# A minibinder for a TfoX N-terminal domain-containing protein

Our target is a TfoX N-terminal domain-containing protein from Hyphomicrobiales.

Target sequence: MMGPFDAKVLRGRIEAVLGPEAHALEIAFRPMFGGITGYAFGRNFVSLSDVGLALKLGADDRAALLALGGRPLQYDPGGPVSKSSVVVPDDVLGDDARLGEWLRRSIAFCRAAPATPRRPRARPAKQPPRREP

Starting minibinder: MESERERELRRLQARFVLELHDDATEEEAQRAIAVYKRIIARFGGDAERAKAVVDDMMREGFSPESLERYRRYAEAA

Predicted starting complex, target first:
């Protein structure tokens, strides 16, 4: 996977590929430190950064995109790797029809997924006491 | 040249961003980013301290109530 990528260029690819459908999908983009996060129906589905265009996918689609040469999303070499998001390989990124299909798979997964499970609460080790009325 | 502290803060940010990407709604992410920046501004001179505070915040979750407590905590000092 060749980089670095330009998040603004990647955003433009998504907008061009989705075209008028972007409005119906309630597509929105927000800055995320050095990159851009994309949302559909208020659910984040895509990360755009110098490492590429990464899609949040269900388990089967994640495995399929990895098999096509995708890579798990990782912002920092040697750092943590996303459990769900896969950087789209260059041949998919360069093909409007294929990119569009993968974008829609990601959006559908994120729209249908249950609310993110709350993390188990842990006793705060060094937090100030909560204020109560 | 990147110092050890700078490297540790960069790694913390990468982990935080992945947690937001994997586990936060759009609204939660917006609030959490603002709080994260305050934590780094207040505690970032000590990467171990900054990491401990961010880890606690992520473990508690991104409810408005939790994020507001961390916002105030980062500003109270």
């Amino acid at each position: 996977m060749m980089g670095p990528f330009d998040a603004k260029v990647l955003r433009g690819r998504i907008e061009a590929v989705l075209g008028p459908e972007a409005h119906a999908l309630e597509i929105a983009f927000r800055p995320m430190f050095g990159g851009i996060t994309g949302y559909a129906f208020g659910r984040n589905f895509v990360s755009l950064s110098d490492v590429g265009l990464a899609l949040k996918l269900g388990a089967d689609d994640r495995a399929a995109l990895l098999a096509l040469g995708g890579r798990p999303l990782q912002y920092d070499p040697g750092g943590p790797v996303s459990k769900s998001s896969v950087v789209v390989p260059d041949d998919v990124l360069g093909d409007d029809a294929r990119l569009g299909e993968w974008l829609r798979r990601s959006i559908a997964f994120c729209r249908a997924a249950p609310a993110t499970p709350r993390r188990p609460r842990a006793r705060p080790a060094k937090q100030p006491p909560r204020r109560e009325p | 040249m990147e110092s050890e502290r700078e490297r540790e803060l960069r790694r913390l940010q990468a982990r935080f961003v992945l947690e937001l990407h994997d586990d936060a709604t759009e609204e939660e992410a917006q609030r959490a980013i603002a709080v994260y920046k305050r934590i780094i501004a207040r505690f970032g001179g000590d990467a171990e301290r900054a990491k401990a505070v961010v880890d606690d915040m992520m473990r508690e979750g991104f409810s408005p109530e939790s994020l507001e407590r961390y916002r105030r905590y980062a500003e109270a000092a």

Every structure and binding change here is a computed prediction, not a measurement.

## Helix 1 and its neighbours

We begin with Asp22Thr+Tyr36Asp, and here's the deal: this variant is predicted to bind far worse. In the starting design, binder Asp22 hydrogen-bonds to target Ser82 and Ser84, while binder Tyr36 rests against target Phe33. With both replaced, the model cannot place the binder reliably, so we cannot apportion the blame. The start remains our baseline.

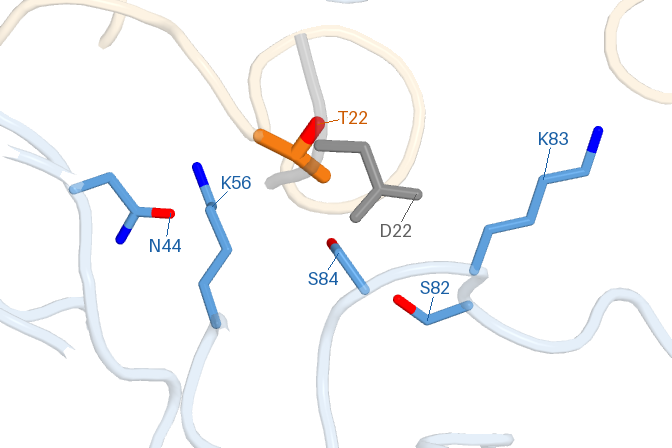
Asp22Thr near target Ser82, Lys83 and Ser84, with the old side chain gray, the new one orange and target residues blue. In every panel, a dashed line is a polar contact in that particular model; the discussion ignores those that don't recur across predictions.

For Leu18Ile+Thr25Asp, my guess from the prediction is much stronger binding. Ile18 keeps leucine's contacts with target Leu73, Tyr75, Pro80 and Ser82, dropping Val81. Asp25 grazes target Tyr39 and Gly42, where threonine had no lasting contact. Binder Ala14 now reaches target Tyr75, His21 reaches target Leu73, and Glu26 forms a backbone hydrogen bond with target Gly42. The binder may simply sit better, though neither mutation can claim sole credit. Both enter the baseline.

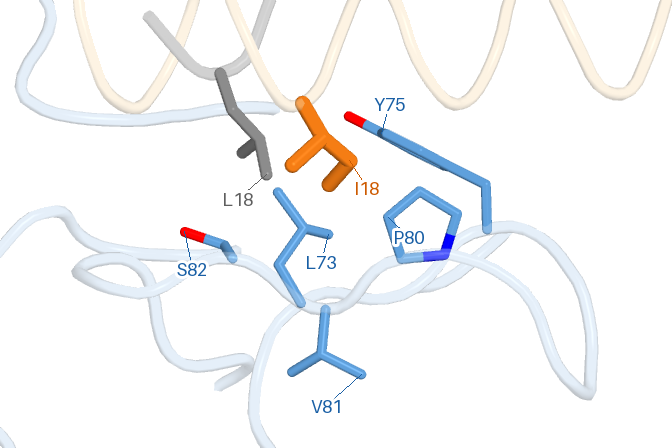
Leu18Ile beside target Leu73, Tyr75, Pro80, Val81 and Ser82.

Looking at Val17Gln+Glu60Asp, the computed verdict is strongly unfavorable. Gln17 touches the same target residues as valine, Met32, Phe33 and Tyr75, but puts a polar amide among greasy side chains, which is probably costly. Asp60 loses a backbone hydrogen bond to target Arg123, and binder His21 loses its hydrogen bonds to target Ser47 and Tyr75. We keep the baseline.

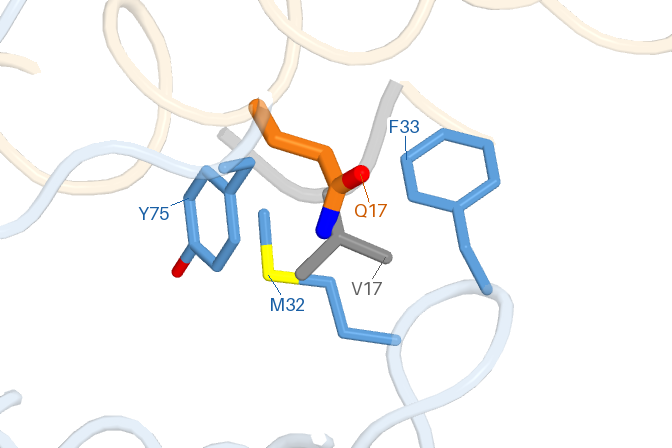
Val17Gln beside target Met32, Phe33 and Tyr75.

The Glu60Asp+Tyr73Phe variant shows essentially unchanged predicted binding. Position 60 again gives up target Arg123, while binder Phe73 lies against target Pro128, Pro129 and Arg130, where tyrosine had no stable contact. Unless those effects cancel, Glu60Asp is tolerated, which points to Val17Gln in the previous step. Neither mutation is kept.

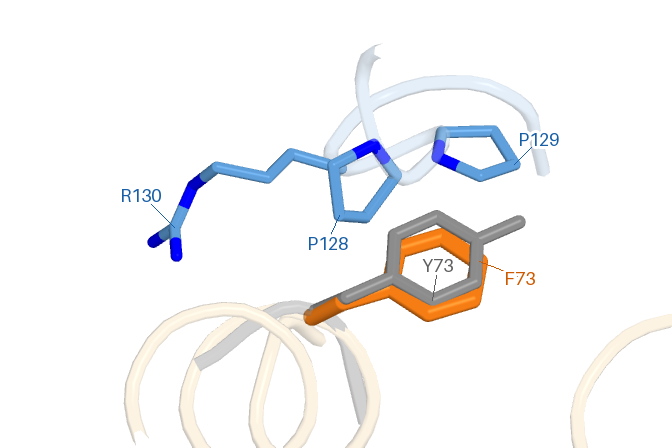
Tyr73Phe near target Pro128, Pro129 and Arg130, with the old binder overlaid on the new pose.

Here's the deal with Ile18Gln+His21Gln: it is modelled to bind far worse. Of isoleucine's target partners, Gln18 retains only Pro80. Gln21 preserves histidine's hydrogen bonds to target Ser47 and Tyr75, but loses its packing on target Thr37 and Leu73 and its backbone bond to target Asn44. Binder Asp22 also lets go of target Ser84. Flexible amides seem poor substitutes on this stretch, and the baseline stands.

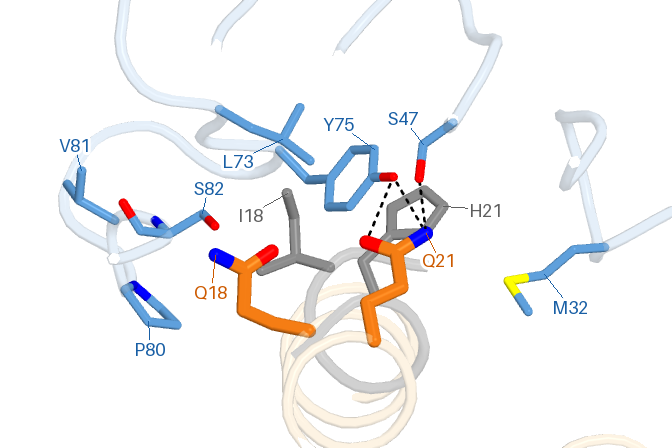
His21Gln+Ile18Gln among target Met32, Ser47, Leu73, Tyr75, Pro80 and Ser82.

## Around target Phe33, Tyr75 and Asp76

With Ala14Leu+Tyr36Asp, my guess from the model is much weaker binding. Leu14 touches target Tyr75 just as alanine does. But Asp36 only brushes target Phe33, which the tyrosine packed against, and binder Phe16 and Val17 lose that ring too. The salt bridge from binder Arg10 to target Asp76 also goes. A small carboxylate is probably poor cover for an aromatic ring. We discard the pair.

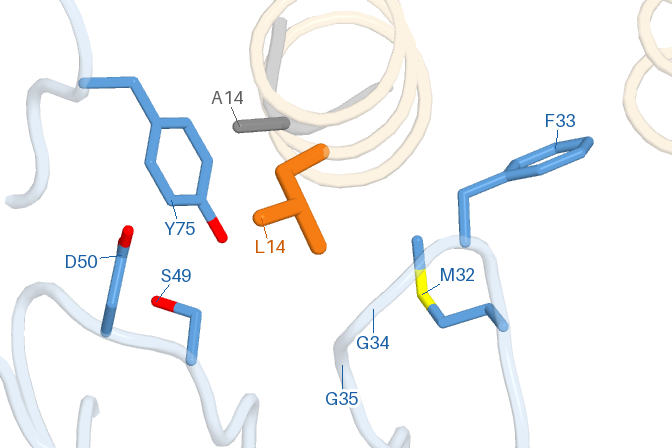
Ala14Leu near target Met32, Phe33 and Tyr75, with the old binder overlaid on the new pose.

Looking at His21Glu+Gly61Arg, the predicted verdict is unfavorable. Glu21 still hydrogen-bonds to target Ser47 and Tyr75, but histidine's packing on target Thr37, Leu73 and Tyr75 is gone. Where glycine skimmed target Arg123, Arg61 meets target Arg118 and Arg121, bringing positive charges together. Either a partly buried acid or that repulsion could be responsible. The baseline stays.

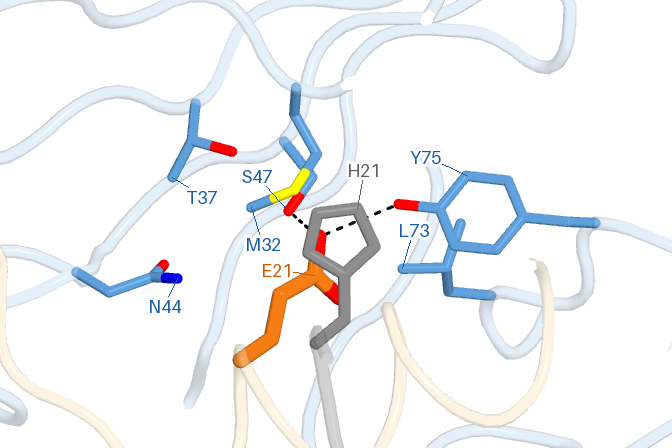
His21Glu among target Met32, Thr37, Asn44, Ser47, Leu73 and Tyr75.

The Met1Glu+Arg10Val variant shows much poorer predicted binding. Binder position 1 makes no lasting contact either way. Arg10, however, forms the salt bridge to target Asp76, and short, uncharged valine loses touch with the target. That missing charge pair is the likelier cause, and a new bridge from binder Asp23 to target Arg118 does not appear to compensate. We carry neither mutation forward.

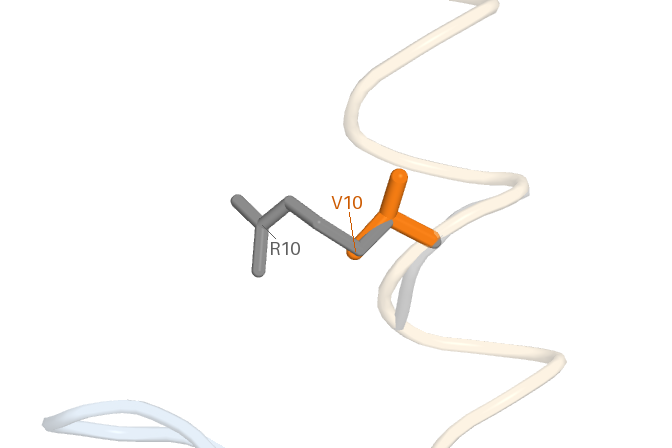
Arg10Val with the old binder overlaid on the new pose and no target residue near enough to draw.

So here's the deal with Ala14Gly+Phe62Gln: we expect it to bind far worse. Without alanine's methyl group, position 14 hardly reaches target Tyr75. Binder Ile18 loses target Leu73, and binder Leu20 loses target Met32. Glycine may loosen the helix as well. Phe62 had no regular target contact and Gln62 only grazes target Arg118, but an effect on the binder's own fold is possible. The baseline holds.

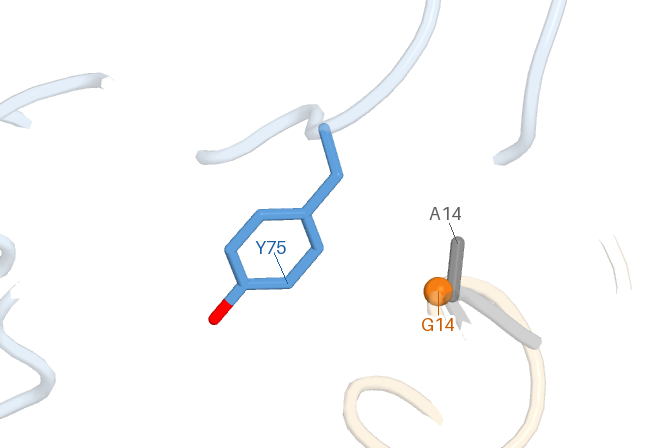
Ala14Gly beside target Tyr75, with the old binder overlaid on the new pose.

## The target's arginine-rich tail and the Pro80 loop

For Arg59Met+Gly61Gln, my guess from the computation is much weaker binding. No dependable pose emerges, although binder Arg59 had no stable target contact and Gly61 only skimmed target Arg123. The contacts do not explain this result. Perhaps the turn after helix 3 needs glycine's flexibility, which would also fit Gly61Arg. We keep the baseline.

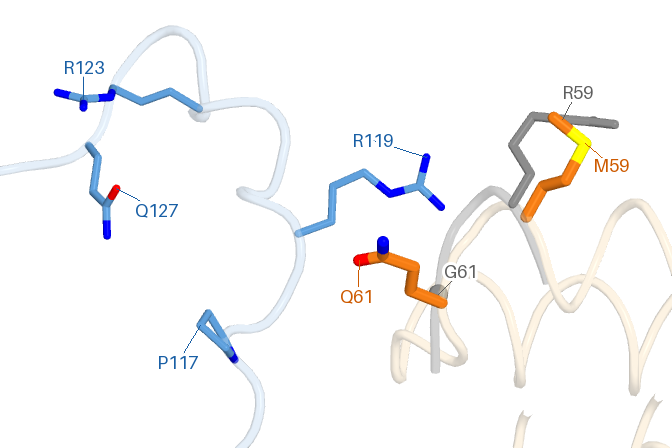
Arg59Met+Gly61Gln near target Pro117, Arg119, Arg123 and Gln127.

Looking at Ile18Gln+Glu27Arg, the modelled verdict is strongly unfavorable. Binder position 27 stays off the target. Gln18 keeps target Tyr75, Pro80 and Ser82 but loses Leu73, the pose shifts, and binder His21 swaps its hydrogen bonds to target Ser47 and Tyr75 for one to Ser85. Both variants with Gln18 fare badly, suggesting that this patch prefers a nonpolar side chain. The pair is dropped.

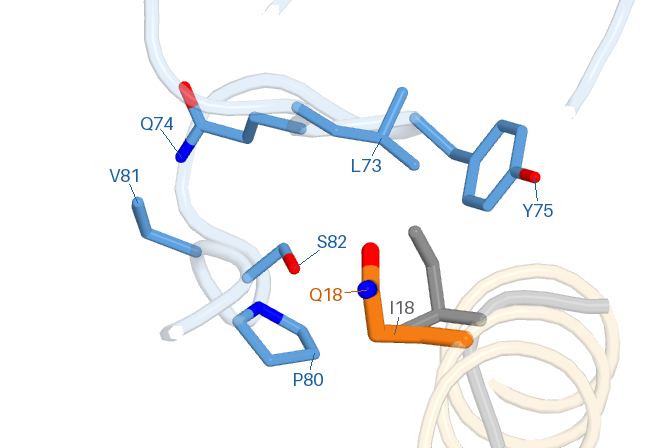
Ile18Gln beside target Leu73, Tyr75, Pro80 and Ser82.

The Ala14Leu+Glu60Arg variant shows about the same predicted binding. Leu14 keeps target Tyr75 and adds Asp76, while Arg60 loses the backbone bond to target Arg123 and finds no replacement. So position 60 again looks forgiving. Leucine also seems acceptable at 14, which makes Tyr36Asp the main suspect in their earlier pairing. The baseline is unchanged.

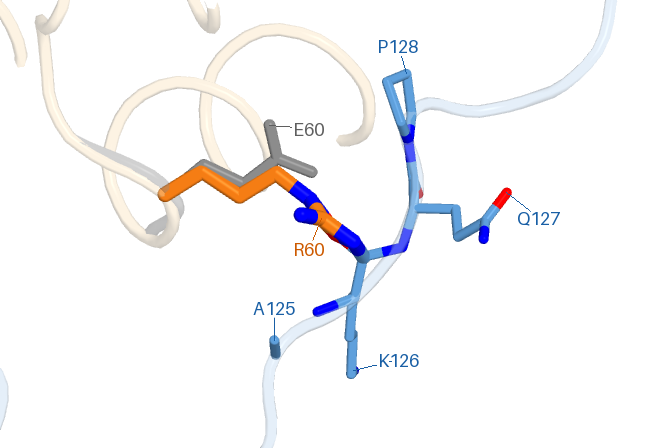
Glu60Arg near target Ala125, Lys126, Gln127 and Pro128, with the old binder overlaid on the new pose.

## The target's strands and the Ser82 loop

Here's the deal with Arg15Tyr+Asp25Thr: it is predicted to bind far worse. Tyr15 lies on target Pro80, as arginine did, and Thr25 still grazes target Tyr39 and Gly42. Binder His21 again trades target Ser47 and Tyr75 for Ser85 as its hydrogen-bond partner. The mutated residues' own contacts explain little. Undoing Thr25Asp may matter, but we cannot separate it from Arg15Tyr. We keep neither.

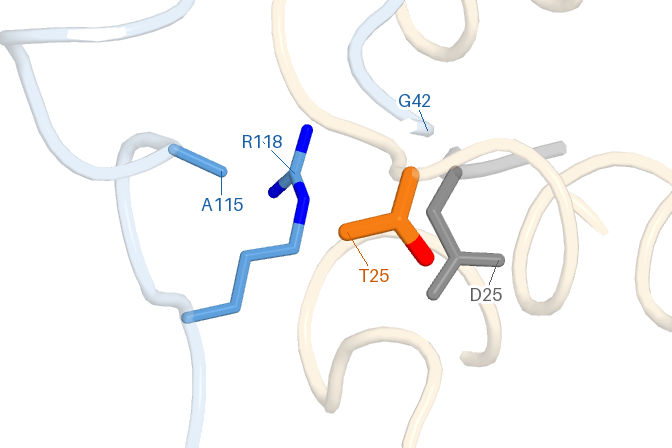
Asp25Thr near target Gly42, Ala115 and Arg118.

With Asp25Asn+Glu26Asp, my guess from the prediction is weaker binding. Asp26 retains glutamate's salt bridge to target Arg30 and its contacts with target Tyr39 and Gly42, and Asn25 remains peripheral. Again the contacts offer no clear answer. Both replacements of Asp25 remove a negative charge, which might help near this arginine-rich target or stabilize the start of helix 2. The baseline stays.

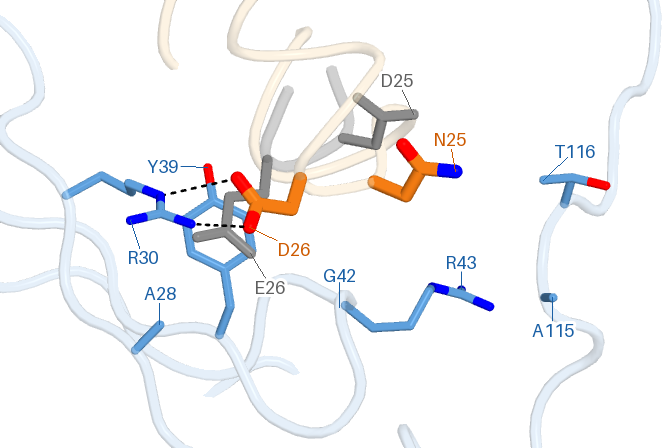
Glu26Asp+Asp25Asn near target Arg30, Tyr39, Gly42 and Arg43.

Looking at His21Leu+Val53Ile, the computed verdict is favorable. Leu21 gives up histidine's hydrogen bonds to target Ser47 and Tyr75, yet packs against target Asn44 and Ser47 and keeps the backbone bonds to target Asn44 and Lys56. The Gln21 and Glu21 variants did the reverse with Ser47, Tyr75 and the Asn44 bond, so backbone placement may matter more than side-chain hydrogen bonding. Position 53 has no lasting target contact, but isoleucine could help within the binder. Both mutations join the baseline.

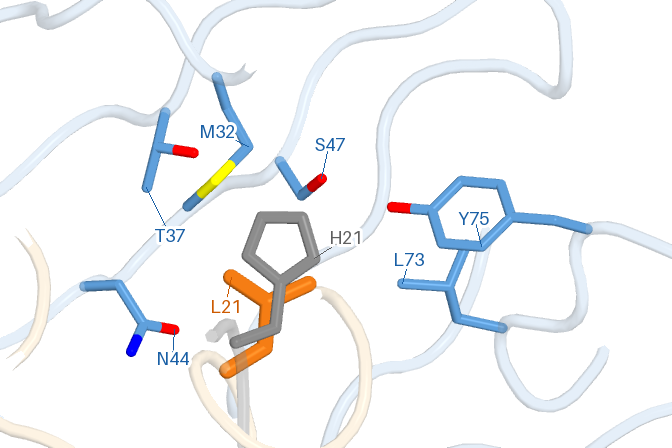
His21Leu among target Met32, Thr37, Asn44, Ser47, Leu73 and Tyr75.

The Asp22Lys+Asp23Asn variant shows poorer predicted binding. Asp22 hydrogen-bonds to target Ser82, Ser84 and the backbone of Lys83, whereas Lys22 makes only a backbone bond to target Lys56. Position 23 drifts from the fringe of target Arg118 and Arg119 toward Asn44 and Lys56, and binder Leu21 loses target Asn44. A long, positive side chain probably cannot replace a compact hydrogen-bond acceptor here. We retain the baseline.

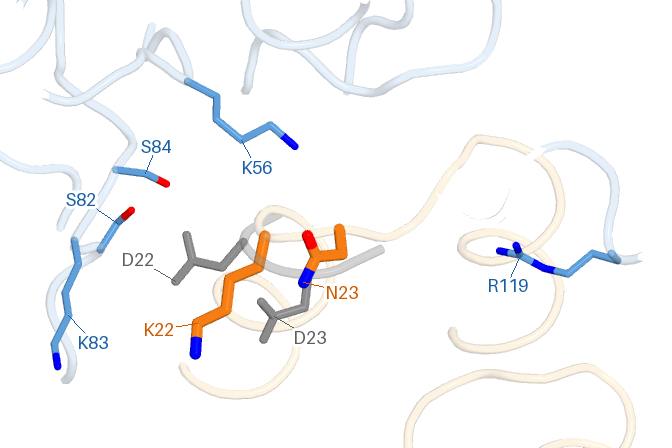
Asp22Lys+Asp23Asn near target Lys56, Ser82, Lys83, Ser84 and Arg119.

## The whole interface

The best design carries Leu18Ile+His21Leu+Thr25Asp+Val53Ile. It is predicted to bind far better than the start, with a confidently modelled interface.

Final sequence: MESERERELRRLQARFVIELLDDADEEEAQRAIAVYKRIIARFGGDAERAKAIVDDMMREGFSPESLERYRRYAEAA

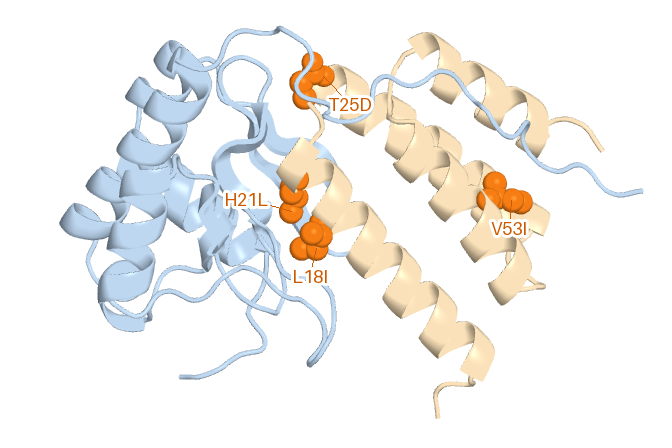
The final complex, with the target pale blue, the binder pale orange and side chains that differ from the start as orange spheres.

So what does this target want? Because the mutations come in pairs, these preferences are inferences. The predictions favor a nonpolar face on binder helix 1: Val17 against target Met32, Phe33 and Tyr75, Ile18 against target Leu73, Tyr75 and Pro80, and alanine or leucine at 14. Binder Phe16, Ile33 and aromatic Tyr36 help enclose target Phe33. At binder position 21, they favor leucine, with its backbone bonded to target Asn44 and Lys56.

Around that core, the predictions favor charged residues on the binder: Arg10 for target Asp76, Asp22 for target Ser82 and Ser84, Glu26 for target Arg30, and probably Asp25 beside it. Binder position 60, facing the target's tail, looks tolerant. The changes to avoid, on this computed evidence, are glutamine at 17 or 18, glutamine or glutamate at 21, aspartate at 36, glycine at 14, and replacing Arg10, Asp22 or Gly61.